Shaping a minibinder against an aldolase

The starting design is a 94-residue minibinder that rests its second helix, its third helix and the loop between them against 2-dehydro-3-deoxy-phosphogluconate aldolase from Coriobacteriales. Every structure and outcome here is predicted, and none is measured.

Target sequence: MYKDNPAVTAVLDRFEQIGIIPVITIDNPEFAVPLGRALVAGGLPAAEVTFRTPCAAECIRRMAEEVPDLLVGAGTVIDVPTTEAAVEAGAKFIVSPGIAEDSVRWCVRHEVPVVPGLATPSEVVRAIDLGVDHVKLFPASVVGGTAMLHAMNGPFPGVKFMCTGGVKPGNAHEYLDAPNVFCVGGTWVAPADVVAAGDFATVERLVREAAALVR

Starting binder: SPADDPNRLYARLVRFLRERQRARGLPFDPDDEATWGGLSEFQRLLVEHINPYLPANDPENRDIVDFIYDRHKAEHGGLSEEDEELMRVLMGRR

A model of the two together, with the target as the first chain:
């Protein structure tokens, strides 16, 4: 049911429409809403808010409540308590750096979109066994980049990849043009130093430049 | 230049490699792969995959460094003394 649930597929289709998913780490929850608004205004209306800071769930909550056009979700989610906290805060999707099996099973059972990270064909098989067909190739460039994606397409024709790690403005189109890629993830549109300075006008500009790479 | 901004992991990497290559009498230019001949496989992967424009605290570059380090240790049983020192320069104390 998970793979056929329209609510799940709508989120995954939205990733593909957006193309580049901003990966966001925020230390100050007061910055969540203005950052989210800059992402929307720039044309990449998604935020993968990483659970690398204590305020991640609060940032997700504020974004979900105050920025309705933003597709907000959680990254760096590696266990069930964190998965539950993210979903309770309003996360519309869960991304992990690896296959956190209990978290993935929880997401599938509760029909929450989940994109588990992986780097190898054996891990793709594991994701398929867990009932997931949208996965993250991470760190994409290090594990073979587009050559790895080409190799994966033959044995796994129903699997779609989010590519994160080593994706840059200059190579993003190579990933996005691959038939088994549904989006890429990247941190360059909201650099931590720009966010820490409260310079959301620069975030909006960087986002607009990145959005132009998709179109 | 991203090699000139001390707040970037890339600048720390490039400075380290320039020093070591100079001690060997070898050139090093991170933008010219023909000059990478004196680098270890570990060092080449770092030069190739670190995003030069991200700040030092950006998790993507740190995740990339950690992945390359962990895989290299698993495949080779450890790093050379030089590459362990590079890790300390890039990431701080282990």
């Amino acid at each position: 049911m998970y793979k056929d649930n329209p609510a799940v597929t709508a989120v995954l289709d939205r990733f593909e429409q957006i193309g580049i998913i901003p990966v966001i780490t925020i230390d100050n929850p007061e910055f969540a809403v203005p950052l989210g608004r800059a992402l929307v205004a720039g044309g990449l209306p998604a935020a993968e808010v990483t659970f690398r800071t204590p305020c991640a769930a609060e940032c997700i909550r504020r974004m979900a409540e105050e920025v309705p056009d933003l597709l907000v979700g959680a990254g760096t989610v590696i266990d069930v308590p964190t998965t539950e906290a993210a979903v309770e805060a309003g996360a519309k999707f869960i991304v992990s750096p690896g296959i956190a099996e209990d978290s993935v099973r929880w997401c599938v059972r509760h029909e929450v979109p989940v994109v588990p990270g992986l780097a190898t064909p054996s891990e793709v098989v594991r994701a398929i066994d867990l009932g997931v067909d949208h996965v993250k190739l991470f760190p994409a460039s290090v594990v073979g980049g587009t050559a790895m994606l080409h190799a994966m397409n033959g044995p796994f024709p129903g699997v779609k990849f989010m590519c994160t790690g080593g994706v840059k403005p200059g190579n993003a189109h190579e990933y996005l043009d691959a038939p088994n890629v549904f989006c890429v993830g990247g941190t360059w549109v909201a650099p931590a130093d720009v966010v820490a300075a409260g310079d959301f006008a620069t975030v909006e500009r960087l986002v607009r430049e990145a959005a132009a790479l998709v179109r | 230049s991203p090699a000139d901004d001390p707040n970037r992991l890339y600048a720390r990497l490039v400075r380290f490699l320039r020093e070591r290559q100079r001690a060997r009498g070898l050139p090093f230019d991170p933008d010219d792969e023909a000059t990478w001949g004196g680098l270890s496989e570990f060092q080449r992967l770092l030069v190739e995959h670190i995003n030069p424009y991200l700040p030092a605290n950006d998790p993507e570059n740190r995740d990339i460094v950690d992945f390359i380090y962990d895989r290299h240790k698993a495949e080779h049983g450890g790093l050379s003394e030089e590459d362990e020192e590079l890790m300390r320069v890039l990431m701080g104390r282990r």

From the second helix, binder His49 hydrogen-bonds to target Ser141. In the loop, binder Leu54, Pro55 and Asp58 meet target Trp188, Asp193 and Thr187, respectively. Along the third helix, binder Pro59 and Asp63 meet target Arg52, binder Glu60 and Ile64 lie against target Gly165, and binder Phe67 and Ile68 cover a nonpolar patch around target Val142.

What does Y53D do in the binder's loop? It is predicted to be beneficial. Neither tyrosine nor aspartate keeps a lasting contact with the target, so the contacts do not explain the gain. Asp53 joins the baseline, the best design so far, on which each new step is made.

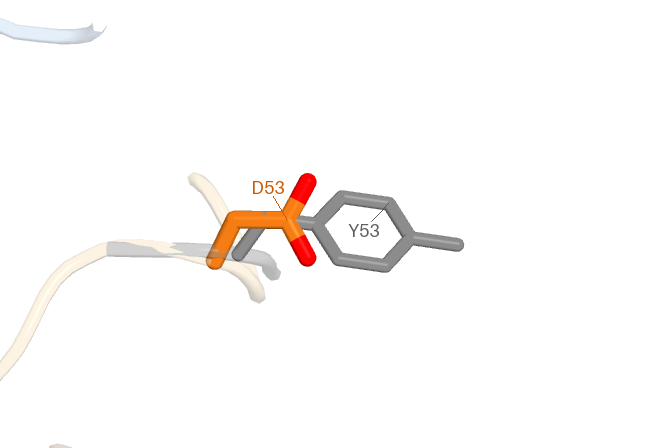
Y53D, with the old side chain gray and the new one orange; target residues, blue in close-ups, are too distant to appear here. Each close-up shows one of several predicted models, with close polar atoms joined by dashes; the text follows the consensus of the predictions, so the two can differ.

How does L54F+R71M fare? It gives a poorer predicted binder, and the baseline stands. Binder Phe54 still lies against target Trp188 and also reaches Thr187, while binder Met71 grazes only Val142 of the target, where arginine also grazed Val143. The bulkier ring or the lost charge could be responsible.

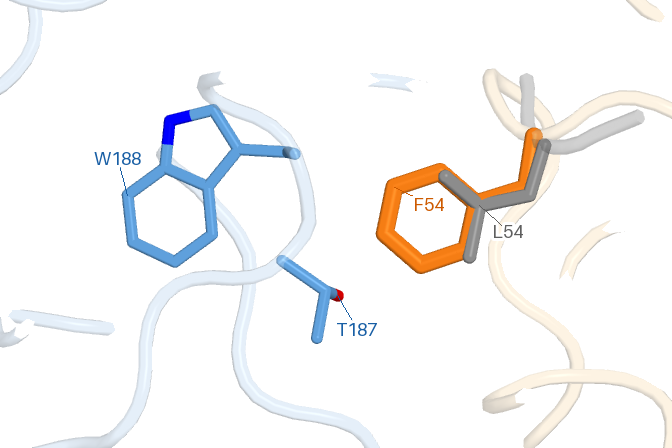
L54F beside target Thr187 and Trp188.

And a smaller side chain at that loop position, L54S? This is predicted to be strongly deleterious. Serine loses the contact with target Trp188, suggesting that the indole ring needs a nonpolar partner large enough to reach it. The binder keeps Leu54.

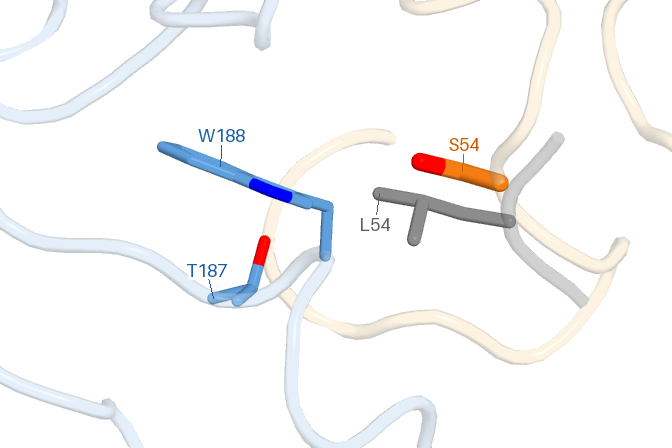
L54S beside target Thr187 and Trp188.

What follows from D63S+I68L in the third helix? The result is a far poorer predicted binder, with no reliable placement on the target. Serine cannot replace the salt bridge from binder Asp63 to target Arg52, and leucine reshapes the side chain that met target Val142. The lost charge is a plausible cause, but this step does not isolate it.

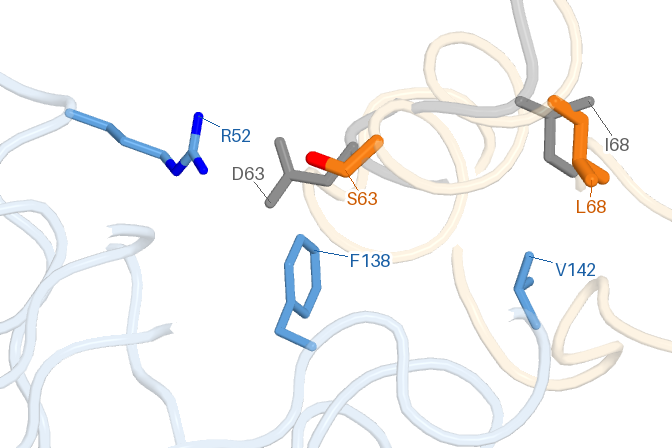
D63S+I68L with target Arg52, Phe138 and Val142.

What about W36H+P59D? The pair is predicted to be beneficial, and both changes enter the baseline. Binder position 36, in a loop, has no persistent target contact before or after. Where proline simply rested against target Arg52, binder Asp59 keeps that contact, adds a salt bridge to it and hydrogen-bonds to target Thr25. An acid beside the arginine is the likelier explanation, though binder His36 may contribute.

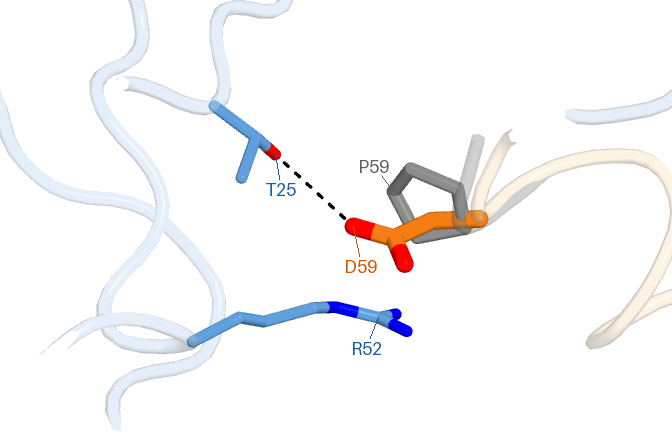
P59D with target Thr25 and Arg52.

How does the binder take D58E+E60D+D63A? The combination is predicted to be strongly deleterious, and leaves its position on the target uncertain. In the baseline, binder Asp58 hydrogen-bonds to the backbone of target Ala192, and binder Glu60 to target Thr187 and the Gly166 backbone. Both swaps preserve charge but alter reach, while alanine removes the acid facing target Arg52. Any of these could matter.

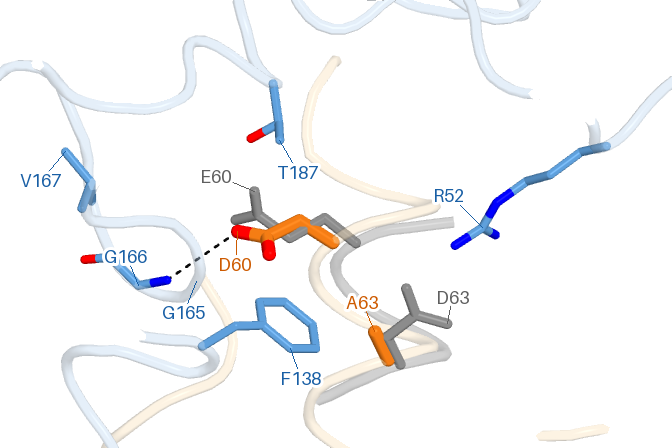
E60D+D63A with target residues including Arg52, Phe138, Gly166 and Thr187.

Where does I50Q+D63F+R71W lead? It yields a much poorer predicted binder that cannot be placed with confidence. Binder Ile50 only brushed target Lys168, but binder Arg71 hydrogen-bonded to the backbone of target Val142, and binder Asp63 paired with target Arg52. Phenylalanine might seem a natural neighbor for target Phe138, yet it cannot form that salt bridge. Its share of the loss is unknown.

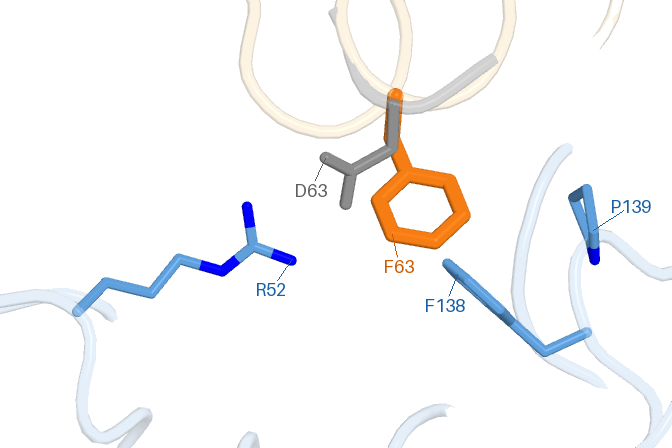
D63F, laid onto the earlier design's pose, with target Arg52, Phe138 and Pro139.

What comes of P2S+Y10H+F67W? This is a better predicted binder, and all three changes carry forward. Binder Trp67 covers target Pro139, Val142 and Val143 as phenylalanine did, and its larger ring may fill that nonpolar patch more fully. Binder Ser2 newly grazes target Asp193, position 10 in the binder's first helix stays out of steady contact, and binder Arg71 loses its hydrogen bond. No single change can take the credit.

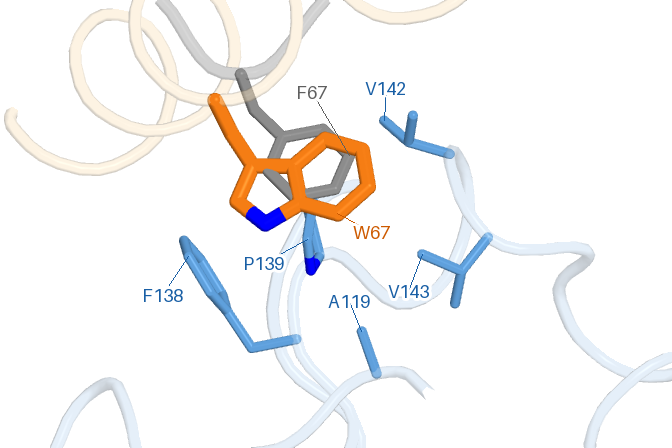
F67W with target Ala119, Phe138, Pro139, Val142 and Val143.

What happens with N57Y in the loop? It is predicted to be strongly deleterious. Binder Asn57 only skims target Ala192 and Asp193, and tyrosine holds no lasting contact. Elsewhere, binder Asn51 comes against target Lys168, but binder Asp58 loses its hydrogen bond to target Thr187. Asparagine may therefore matter by shaping the loop for its neighbors.

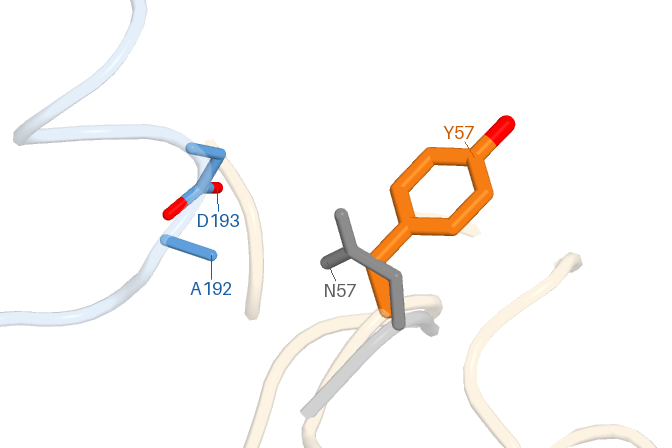
N57Y near target Ala192 and Asp193.

How does D59P+E60T+M91F compare with the baseline? It is a far poorer predicted binder. Binder Pro59 touches target Thr25 and Arg52 without the hydrogen bond or salt bridge. Binder Thr60 touches target Thr187 but lacks glutamate's hydrogen bonds to the Gly166 and Thr187 backbone. Position 91, in the binder's fourth helix, has no steady contact either way. Other contacts rearrange too, but the missing polar bonds probably weigh heavily.

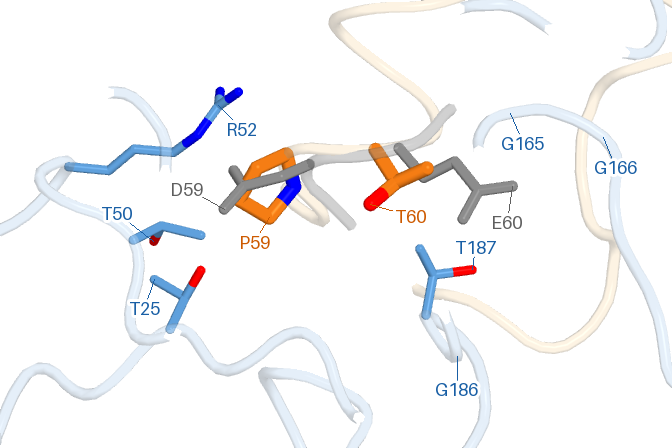
D59P+E60T with target residues including Thr25, Arg52, Gly166 and Thr187.

And E60P alone? The change is predicted to be highly deleterious, and no dependable bound arrangement emerges. The carboxylate of binder Glu60 suits the backbone NH groups of target Gly166 and Thr187. Proline's side chain cannot accept those hydrogen bonds, which likely explains the loss, and its ring may also strain the helix.

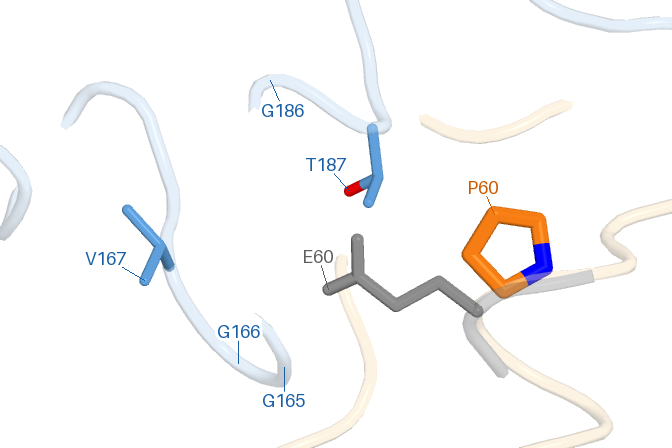
E60P with target Gly165, Gly166, Val167, Gly186 and Thr187.

What does H49E do in the second helix? It makes a much poorer predicted binder, with no settled placement. Binder His49 both hydrogen-bonds to target Ser141 and lies against target Val142. Glutamate can accept a hydrogen bond, but a flexible, charged side chain is probably a poor substitute for a ring beside valine.

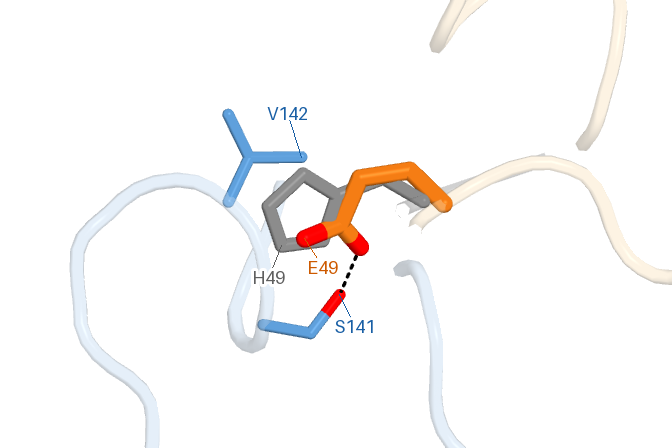
H49E with target Ser141 and Val142.

How does the loop respond to D58P? This step is predicted to be strongly deleterious. Proline gives up the hydrogen bond to target Thr187 and only brushes target Thr25 and Ala192. Binder Asp59 also loses its salt bridge to target Arg52, suggesting that a change in the loop can disturb the adjoining helix.

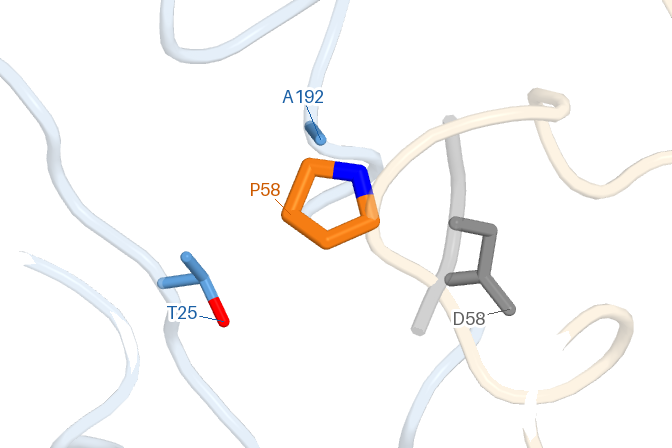
D58P, with the old binder laid onto the new pose, near target Thr25 and Ala192.

What about P52T+L54F+R71M? The result is a far poorer predicted binder. None of the new side chains holds a target contact, so the packing of binder position 54 against target Trp188 is gone. The binder shifts, gaining a salt bridge from its Arg8 to target Asp193 but losing hydrogen bonds to target Thr187 and Thr25. Binder Pro52 may brace the loop, although the baseline has changed since L54F+R71M was tried, which clouds the comparison.

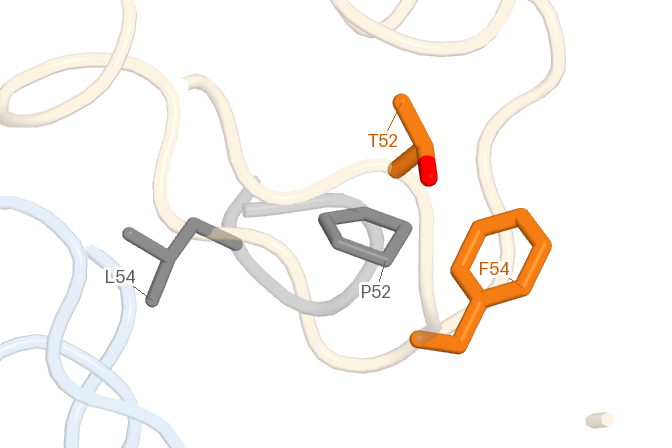
P52T+L54F, with the old binder laid onto the new pose and no target residue near enough to draw.

Where does H49L+I64Q+I68W leave the design? It is predicted to be strongly deleterious, with no trustworthy fit to the target. Leucine cannot hydrogen-bond to target Ser141, glutamine puts a polar group where isoleucine met target Gly165, and tryptophan may crowd target Val142. These possible costs cannot be separated.

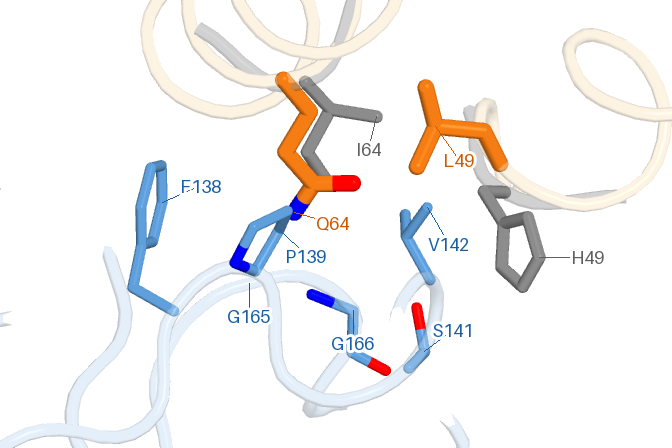
H49L+I64Q, laid onto the earlier design's pose, with target residues including Ser141, Val142 and Gly165.

What is the effect of H49N+D59A+E60K? It gives a much poorer predicted binder whose placement is unresolved. Asparagine removes the ring beside target Ser141, alanine removes an acid facing target Arg52, and lysine offers a positive charge where target Gly166 and Thr187 bonded to a carboxylate. Each plausibly contributes.

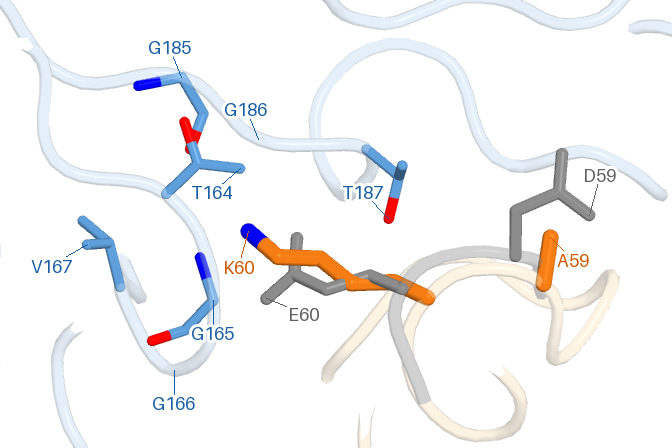
D59A+E60K, laid onto the earlier design's pose, with target residues including Gly165, Gly166 and Thr187.

The best design overall carries P2S+Y10H+W36H+Y53D+P59D+F67W. It is a far better predicted binder than the start, and its interface is modelled with confidence.

Final binder: SSADDPNRLHARLVRFLRERQRARGLPFDPDDEATHGGLSEFQRLLVEHINPDLPANDDENRDIVDWIYDRHKAEHGGLSEEDEELMRVLMGRR

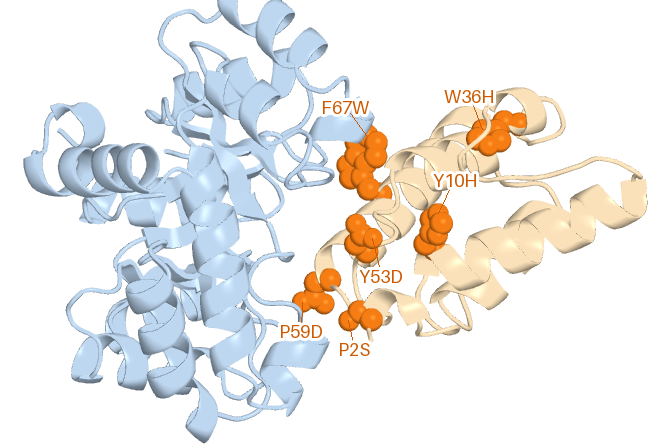
The whole final complex, with the target pale blue, the binder pale orange and the side chains that differ from the start as orange spheres.

So what does this target want? The predictions favor a run of acids on the binder: Asp58 for target Thr187, Asp59 for target Thr25 and Arg52, Glu60 for the backbone of target Gly166 and Thr187, and Asp63 for target Arg52. Beside them, they favor nonpolar packing, with binder Leu54 on target Trp188, binder Ile64 on target Gly165, and binder Trp67 and Ile68 over the patch around target Val142. Binder His49 supplies both a ring and a hydrogen bond at target Ser141.

The predictions disfavor removing those acids, replacing binder His49 with an acid, or shrinking binder Leu54 to serine. They also argue against proline at binder position 58 and a bulky ring at 57, where even a residue with little direct contact appears to help hold the loop in place.